The target is a transthyretin-like family-containing protein from Strongyloides, and the binder is a nanobody; each chain is numbered sequentially as shown.

Target sequence: MQSIGVRGILKCGNEPASNVHVKLIDEDRGPDSDDLLDSSYTDHDGKFQLSGHAYELTNIDVELHILHDCNNNGKTCQREWLIRIPEKYISQDREPKKFINLGTLNLEVELEQEDKECK

Starting binder sequence, the first reference: QVQLVESGGGLVQAGDSLRLSCAASGRLLLRYAVGWFRQALGKEREFVAVIKLFSGRTYYTDSVKGRFTISRDNAKNTVYLQMNSLKPEDTAVYYCARWRIKVGSGSGSGFGKPYWGQGTQVTVSS

Predicted complex (target, then binder):
């Protein structure tokens, strides 16, 4: 049994980034899909907290996906950040020992390897 | 829309090696996987190998494990299939594909809708 907890605050410039879709993903060992561990939207203050667990023979490979529209100028495709969570934060229990705190992230930043997701 | 162009196919003898290339016309998104499928005459197209672009993890169909290696070069937006110890059974048209990795509460729900290249013929004679 392996578990992970992640929390943080999202902003767009000086404003909280509320209602931002955040997903905690475990990369499946198969070629066609990944597992959703948790999903939420940031609150009014831009805060999020996600946690999940999985039964796997090997260490889980955890990603945080943030789908947002900060500085997207009303485009139909959203910007998506993909963040790999280090293995050292994975607990060998159903409940995480501690949550990794990502601090405050300003979504105005443009990442070299960010995606755009279209519906 | 990113297009895929395969190259590197040809006629070879059993035991030989070939390297296939899949060149993308633009940046491949991290939520996607890129992989290879093949279709032998009179058969359905079958999965061969995949690389997941964000993690770099790879998976292979059983019949090619240990003989084929999928890899990528991000600077060239290119994915490769190194095929060693080729057998006549490997004869097929090889297609490069990209698909969005599905997120769900279970694996094996099937591939997303793939975006296909045009294919490259590999023929392995005995």
């Amino acid at each position: 049994m392996q578990s992970i907890g992640v929390r943080g605050i999202l902003k767009c410039g000086n404003e909280p980034a509320s209602n931002v879709h955040v997903k905690l993903i475990d990369e499946d060992r198969g070629p066609d899909s990944d597992d959703l561990l948790d999903s939420s939207y940031t609150d009014h203050d831009g805060k999020f907290q996600l946690s999940g667990h999985a039964y796997e023979l090997t260490n889980i490979d955890v990603e945080l996906h943030i789908l947002h529209d900060c500085n997207n100028n009303g485009k139909t495709c959203q910007r998506e950040w993909l963040i790999r969570i280090p293995e050292k934060y994975i607990s060998q229990d159903r409940e995480p020992k501690k949550f990794i705190n990502l601090g405050t992230l300003n979504l105005e930043v443009e990442l070299e390897q960010e995606d755009k997701e279209c519906k | 829309q990113v297009q895929l162009v395969e190259s590197g196919g040809g006629l070879v003898q059993a035991g030989d090696s070939l390297r296939l290339s899949c060149a993308a016309s633009g940046r491949l998104l991290l939520r996607y996987a890129v992989g290879w499928f093949r279709q032998a005459l009179g058969k359905e197209r079958e999965f061969v190998a995949v690389i997941k672009l964000f993690s770099g993890r790879t998976y292979y169909t059983d019949s090619v494990k240990g003989r084929f290696t999928i890899s990528r070069d991000n600077a060239k937006n290119t994915v490769y299939l190194q095929m060693n110890s080729l057998k006549p059974e490997d004869t097929a048209v090889y297609y490069c594909a990209r698909w969005r990795i599905k997120v769900g509460s279970g694996s094996g729900s099937g591939f997303g809708k793939p975006y296909w290249g045009q294919g490259t013929q590999v023929t392995v004679s005995s």

All structures and all effects on binding given here were computed with a structure prediction model; none was measured in a laboratory.

Trial 1 tested the mutation p.Ser105Arg, in CDR3 of the binder. Computed binding went up, and Arg105 was carried into the reference. Ser105 had made only slight contact with the target's Asp35. Arg105 reached the target's Leu36, Leu37 and Asp38 instead, though still lightly, and the binder's Ser55 gained contact with the target's Glu27. The longer, positively charged side chain probably suited a stretch that includes an acidic residue, but such light contacts do not fully explain the gain.

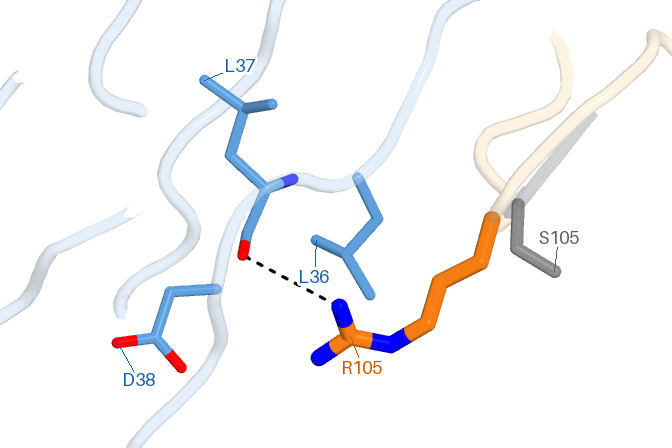
Close-up of p.Ser105Arg, with the old side chain in gray, the new one in orange and the target's Leu36, Leu37 and Asp38 in blue. In every panel, a dashed line is a polar contact in that particular model; the text goes by what most predictions agree on, which may be fewer bonds.

Trial 2 combined p.Leu30Lys, in CDR1, with p.Phe54Leu, in CDR2. The pair was expected to hurt binding badly, and the reference stayed as it was. Leu30 had lain against the target's Leu82, Gln113 and Asp115, with a backbone H-bond to Asp115; Lys30 kept only the contact with Gln113. Phe54 had covered the target's Glu63, Leu82 and Ile83, and Leu54 lost Ile83. The neighboring Arg31 of the binder also lost its backbone H-bond to Asp115 and its contact with Glu80. Both changes removed nonpolar contact, a likely reason for the drop, but this trial could not divide the blame.

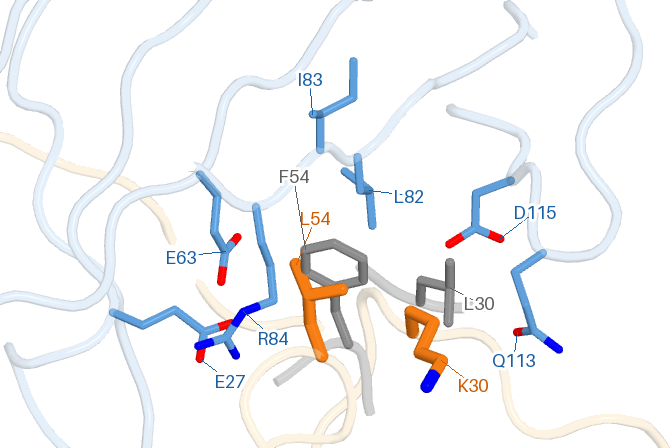
Close-up of p.Leu30Lys + p.Phe54Leu with the target's Glu27, Glu63, Leu82, Ile83, Arg84, Gln113 and Asp115.

Trial 3 tested p.Leu30Asn in CDR1. Computed binding went down, so Leu30 was retained. Asn30 preserved the backbone H-bond to the target's Asp115, but its side chain no longer lay against Leu82, Gln113 or Asp115. The binder's Lys102 gained contact with the target's Ser33, which evidently did not compensate. A shorter, polar side chain was probably a poor replacement for leucine beside the target's Leu82.

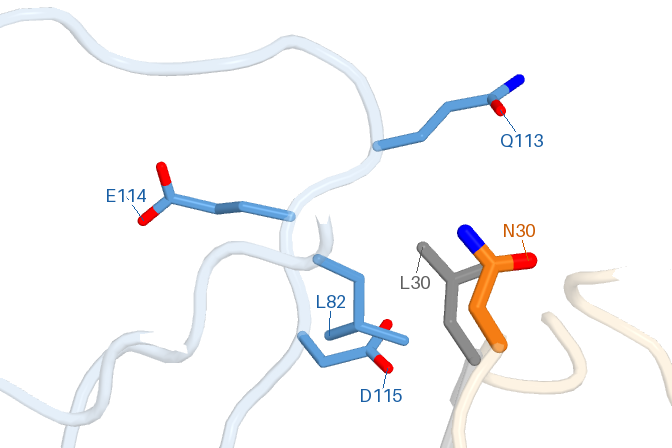
Close-up of p.Leu30Asn with the target's Leu82, Gln113, Glu114 and Asp115.

Trial 4 tested p.Phe54Leu alone, in CDR2. The mutation was expected to hurt, and the reference kept Phe54. Leu54 still touched the target's Glu63 and Leu82 and added Arg84, but it lost Ile83. Elsewhere, the binder's Trp99 gained a side-chain H-bond to the backbone of the target's Pro31, while Lys52 lost its salt bridge with Glu27 and Ser55 its contact with the same residue. The smaller, non-aromatic side chain probably covered this largely nonpolar patch less well.

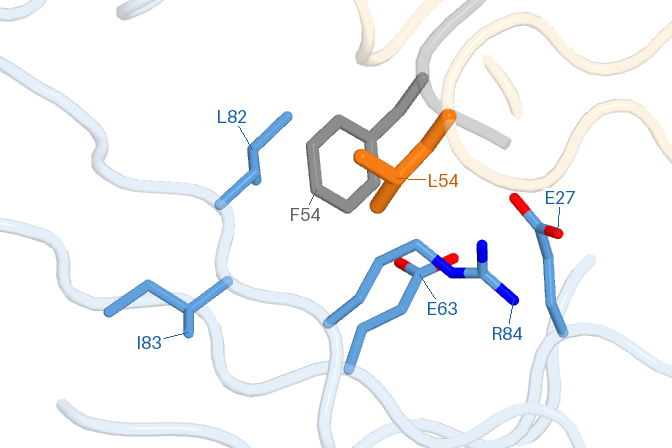
Close-up of p.Phe54Leu with the target's Glu27, Glu63, Leu82, Ile83 and Arg84.

Trial 5 tested p.Leu30Lys alone, in CDR1. Computed binding went down, and Leu30 remained in the reference. Lys30 formed a new H-bond to the target's Gln113 and kept the backbone H-bond to Asp115, but its contacts with Leu82 and Asp115 were gone. The binder's Lys52 and Ser55 also lost their interactions with Glu27. The new polar contact probably did not repay the loss of nonpolar contact with Leu82. Each half of the pair in trial 2 was therefore unfavorable by itself in the predictions.

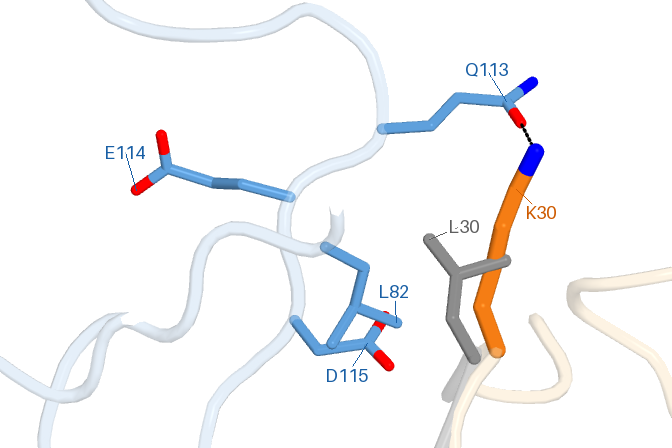
Close-up of p.Leu30Lys with the target's Leu82, Gln113, Glu114 and Asp115.

Trial 6 tested p.Ile101Tyr in CDR3. A large drop in computed binding followed, and the mutation was not adopted. Ile101 had nestled against the target's Ser33 and Asp34; Tyr101 contacted Ile25 instead, and the whole binder settled in a different position. Arg31 of the binder lost contact with the target's Leu82, and Lys52 exchanged its salt bridge with Glu27 for an H-bond to the backbone of Asp28. Tyrosine was probably too bulky for the space that isoleucine had filled.

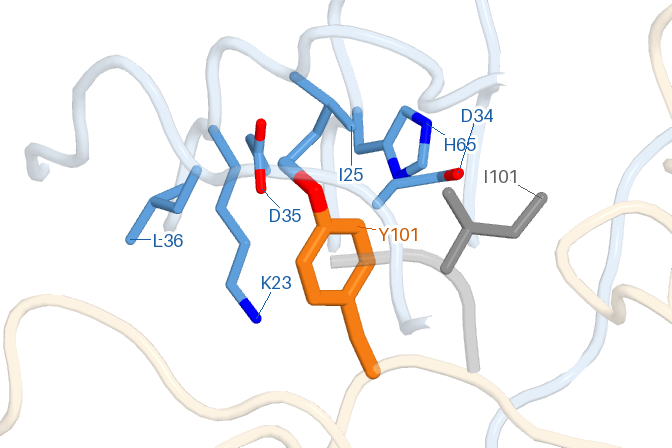
Close-up of p.Ile101Tyr, with the old binder laid onto the new pose, and the target's Lys23, Ile25, Asp34, Asp35, Leu36 and His65.

Trial 7 tested p.Leu30Arg in CDR1. It was expected to hurt binding severely, and Leu30 stayed. On paper Arg30 looked well connected: it touched the target's Leu82 and Gln113, formed a salt bridge with Asp115 and a side-chain H-bond to the backbone of Gln113, and kept the backbone H-bond to Asp115. Meanwhile, Lys52, Ser55 and Arg57 of the binder all lost interactions with the target's Glu27. A charged side chain may simply fit poorly beside Leu82, but the contacts at position 30 do not explain so large a fall.

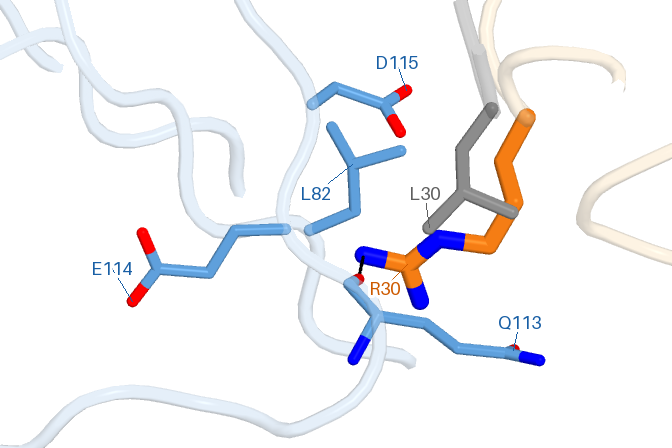
Close-up of p.Leu30Arg with the target's Leu82, Gln113, Glu114 and Asp115.

Trial 8 combined p.Leu29Gln, in CDR1, with p.Lys52Arg, in CDR2. Computed binding went up, and both mutations entered the reference. Leu29 had rested on the target's Asp115 and Glu117; Gln29 contacted Asp115 and Lys116 and added a side-chain H-bond to the backbone of Lys116. Arg52 kept the salt bridges that Lys52 had made with Glu27 and Asp34, and the H-bond to the backbone of Gly30, but lost the one to Ser33. Tyr59 of the binder gained an H-bond to Glu27, and Trp99 one to the backbone of Pro31. The polar glutamine probably suited this charged edge of the target better than leucine, although the share of each mutation remained unknown.

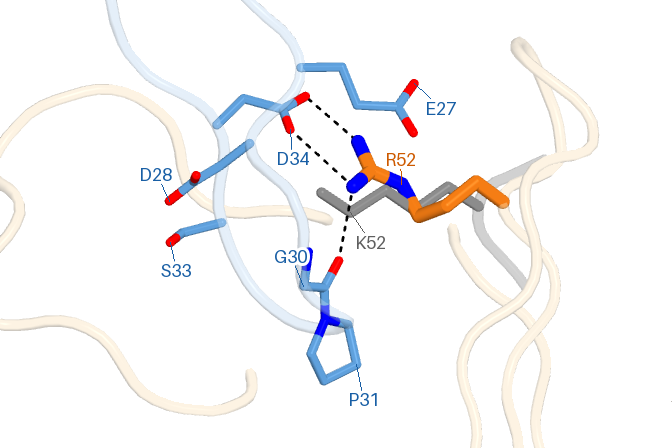
Close-up of p.Lys52Arg with the target's Glu27, Asp28, Gly30, Pro31, Ser33 and Asp34.

Trial 9 combined p.Phe54Tyr, in CDR2, with p.Ile101Val, in CDR3. The pair was expected to hurt, and neither mutation was kept. Tyr54 held all of Phe54's contacts, with the target's Glu63, Leu82, Ile83 and Arg84, and added side-chain H-bonds to the backbone of Leu82 and Arg84. Val101 retained Ser33 and Asp34 but lost Asp32. The binder's Arg52 lost its salt bridge with Glu27 and its H-bond to Gly30, and Lys102 lost a backbone H-bond with Asp32. The smaller valine may have contributed, but the two effects could not be separated.

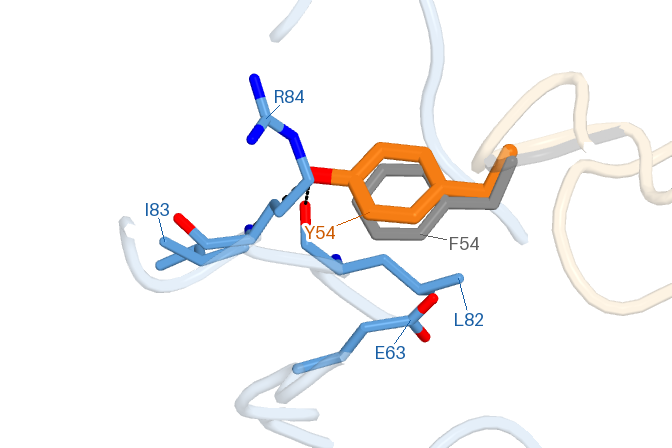
Close-up of p.Phe54Tyr with the target's Glu63, Leu82, Ile83 and Arg84.

Trial 10 tested p.Ile101Gly in CDR3. Computed binding went down sharply, and Ile101 was retained. The isoleucine had been in contact with the target's Asp32, Ser33 and Asp34, whereas Gly101 only grazed Ser33. The binder's Val50 also lost contact with Pro31, and Arg52 and Tyr59 lost their polar interactions with Glu27. Removing the side chain probably left a gap where isoleucine had filled the interface.

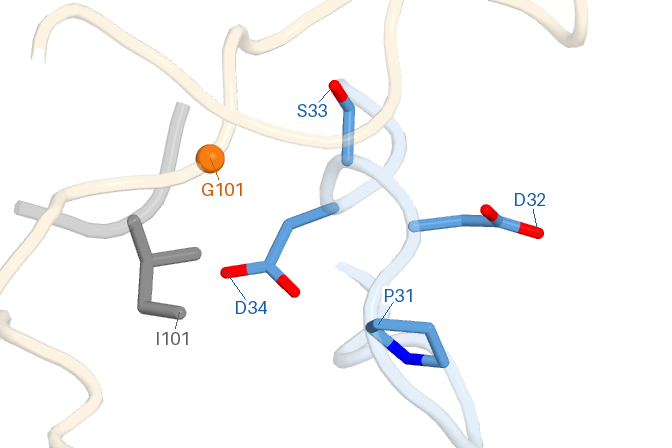
Close-up of p.Ile101Gly with the target's Pro31, Asp32, Ser33 and Asp34.

Trial 11 tested p.Ser109Gly in CDR3. Computed binding was essentially unchanged, and the reference kept Ser109. Both serine and glycine made only marginal contact with the target's Asp32, and no other contact changed. With so little side-chain contact to lose, a neutral result was unsurprising.

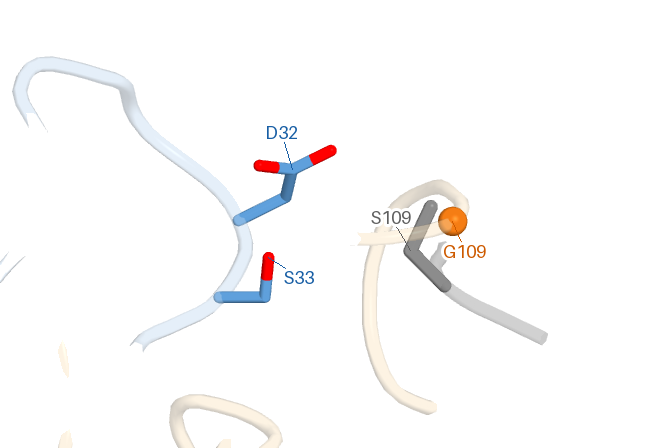
Close-up of p.Ser109Gly with the target's Asp32 and Ser33.

Trial 12 tested p.Gln29Arg in CDR1. The mutation was expected to hurt, and Gln29 stayed in place. Arg29 kept glutamine's contacts with the target's Asp115 and Lys116 and its H-bond to the backbone of Lys116, and it added a salt bridge with Asp115. However, the binder's Arg27 lost an H-bond to the backbone of Glu114, Leu30 lost contact with Asp115, and Arg52 lost its H-bond to Gly30. Placing another positive charge near Lys116 was probably unfavorable despite the salt bridge.

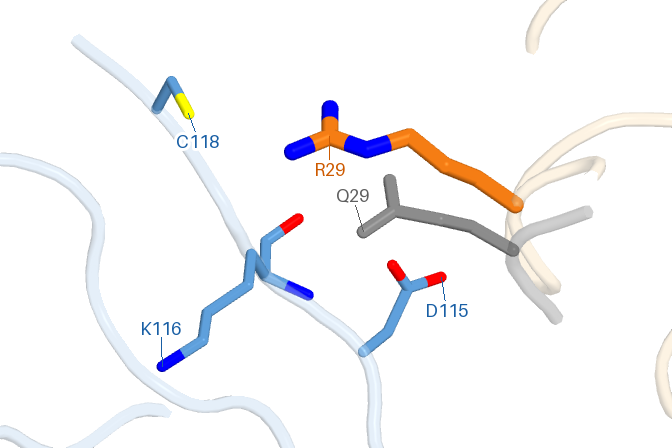
Close-up of p.Gln29Arg with the target's Asp115, Lys116 and Cys118.

Trial 13 tested p.Gln29Lys at the same CDR1 position. Computed binding again went down, and the reference did not change. Lys29 kept its contact with the target's Asp115 and the H-bond to the backbone of Lys116, but no longer lay against Lys116 itself. Arg27 of the binder lost its H-bond to Glu114, and Arg31 its backbone H-bond to Asp115. Repulsion between like charges at Lys116 is a plausible reason here too.

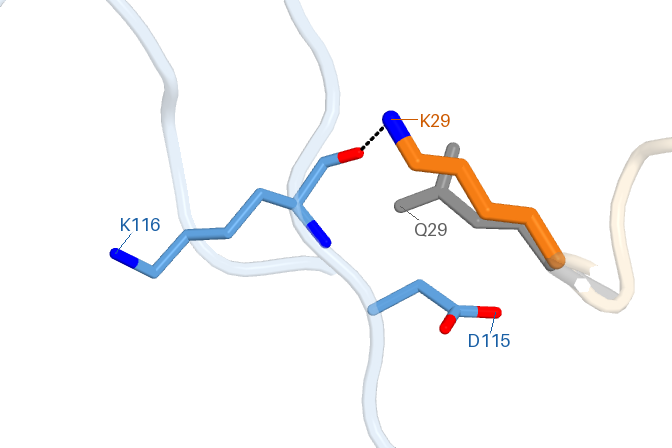
Close-up of p.Gln29Lys with the target's Asp115 and Lys116.

Trial 14 tested p.Gly104Leu in CDR3. It was expected neither to help nor to hurt appreciably, and Gly104 was kept. Glycine had paired with the target's Asp34 through backbone H-bonds. Leu104 kept that pairing, extended it to Leu36 and touched Ser33, while the binder's Lys102 lost its own contact with Ser33. That exchange may partly account for the flat result, although the added backbone pairing might have suggested a gain.

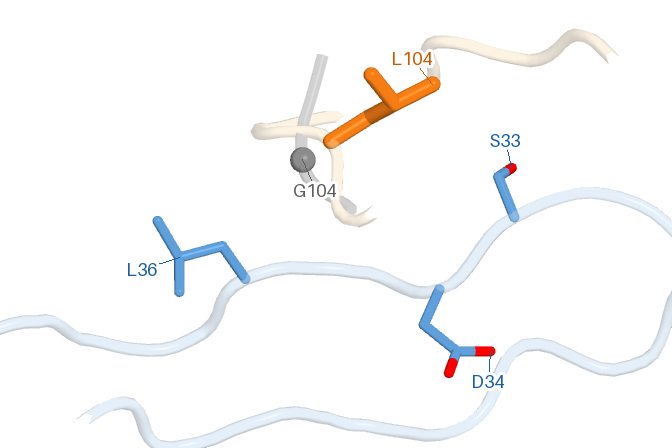
Close-up of p.Gly104Leu with the target's Ser33, Asp34 and Leu36.

Trial 15 combined p.Ala33Pro, in CDR1, with p.Gly110Thr, in CDR3. Computed binding went down, and both original residues remained. Position 33 made slight contact with the target's Pro31 before and after. Gly110 had formed a backbone H-bond to the target's Asp32, which Thr110 lost, leaving only a faint contact. The lost H-bond is a plausible cause, but an effect of Pro33 could not be excluded.

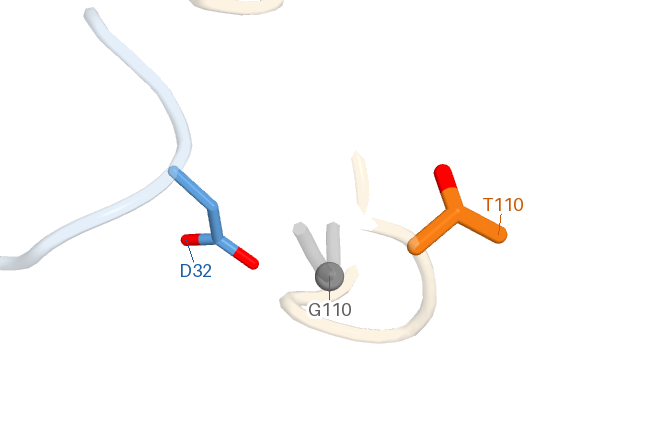
Close-up of p.Gly110Thr with the target's Asp32.

Trial 16 tested p.Phe54Ile in CDR2. It was expected to hurt, so Phe54 was kept. Ile54 still touched the target's Glu63, Leu82 and Arg84 but lost Ile83, as Leu54 had. The binder's Leu30 lost contact with Asp115, Arg52 its H-bond to Gly30, and Tyr59 its H-bond to Glu27. Once more, a smaller side chain without an aromatic ring probably covered the patch less completely.

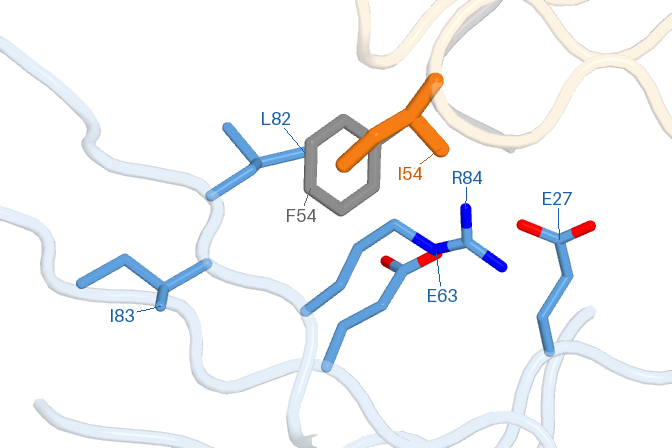
Close-up of p.Phe54Ile with the target's Glu27, Glu63, Leu82, Ile83 and Arg84.

Trial 17 combined p.Gly104Tyr with p.Pro114Met, both in CDR3. Computed binding went up, and both mutations joined the reference. Tyr104 touched the target's Ser33 and formed backbone H-bonds with Asp34 and Leu36; position 114 had no lasting contact with the target before or after. Leu104 had shown the same contacts at position 104 without a gain, so the contacts do not explain the improvement. Whether it came from the tyrosine, the methionine or both remained open.

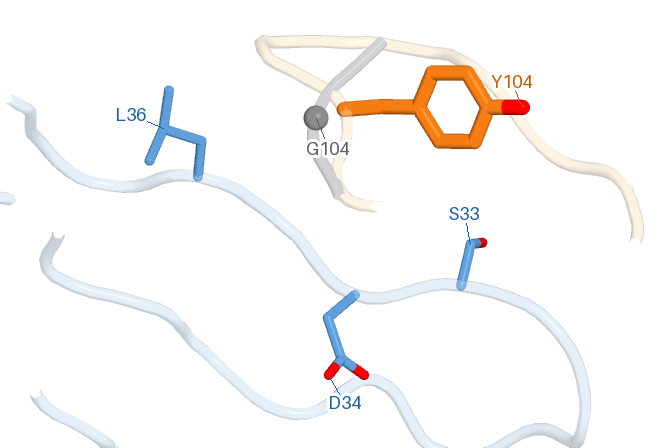
Close-up of p.Gly104Tyr with the target's Ser33, Asp34 and Leu36.

The reference after trial 17 was the best design overall, with predicted binding far stronger than that of the starting binder. It carried Gln29, Arg52, Tyr104, Arg105 and Met114.

Final binder sequence: QVQLVESGGGLVQAGDSLRLSCAASGRLQLRYAVGWFRQALGKEREFVAVIRLFSGRTYYTDSVKGRFTISRDNAKNTVYLQMNSLKPEDTAVYYCARWRIKVYRGSGSGFGKMYWGQGTQVTVSS

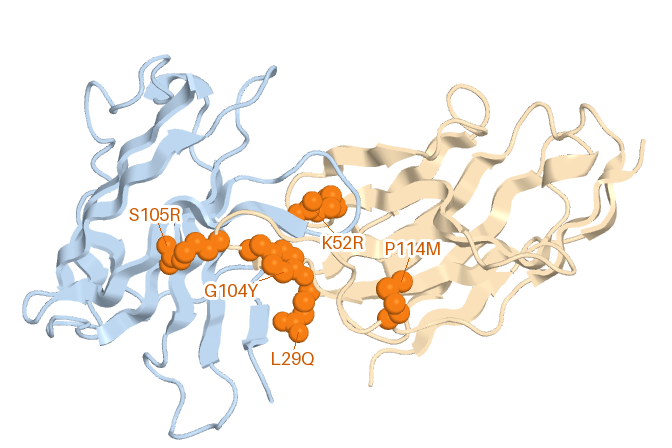
The whole final complex, with the target in pale blue, the binder in pale orange and the side chains that differ from the start as orange spheres.

Taken together, the predictions favor a binder that sets nonpolar side chains against the target's few nonpolar patches and positive ones against its many acidic residues. Position 30 called for leucine beside the target's Leu82: asparagine, lysine and arginine all lowered computed binding, even when they formed new polar contacts. Position 54 favored phenylalanine over Glu63, Leu82, Ile83 and Arg84; leucine and isoleucine were both worse, and tyrosine was tried only alongside another mutation. Position 101 favored isoleucine against Asp32, Ser33 and Asp34, with large losses for both tyrosine and glycine; valine was tested only in a pair that did worse.

Charge helped only in certain places. Arginine at 52 bridged the target's Glu27 and Asp34, and arginine at 105 was favored near Leu36. Position 29, by contrast, favored neutral glutamine over arginine or lysine beside Lys116. The advantages of Gln29 over leucine and of Arg52 over lysine rest on a single paired trial. Arg31, Arg57 and Arg100 of the binder formed salt bridges with Glu80 and Glu117, with Asp61, and with Glu117 respectively in the final model, but they were never varied.

In CDR3, the backbone pairing with Asp34 and Leu36 tolerated a larger side chain at 104, where tyrosine was favored only together with Met114. Position 109 appeared indifferent to serine or glycine, while keeping glycine at 110 seems the safer choice, since its replacement was tested only with Pro33. What the predictions advise against is polar or charged residues at 30, a smaller aliphatic one at 54, a much larger or missing side chain at 101, and extra positive charge at 29.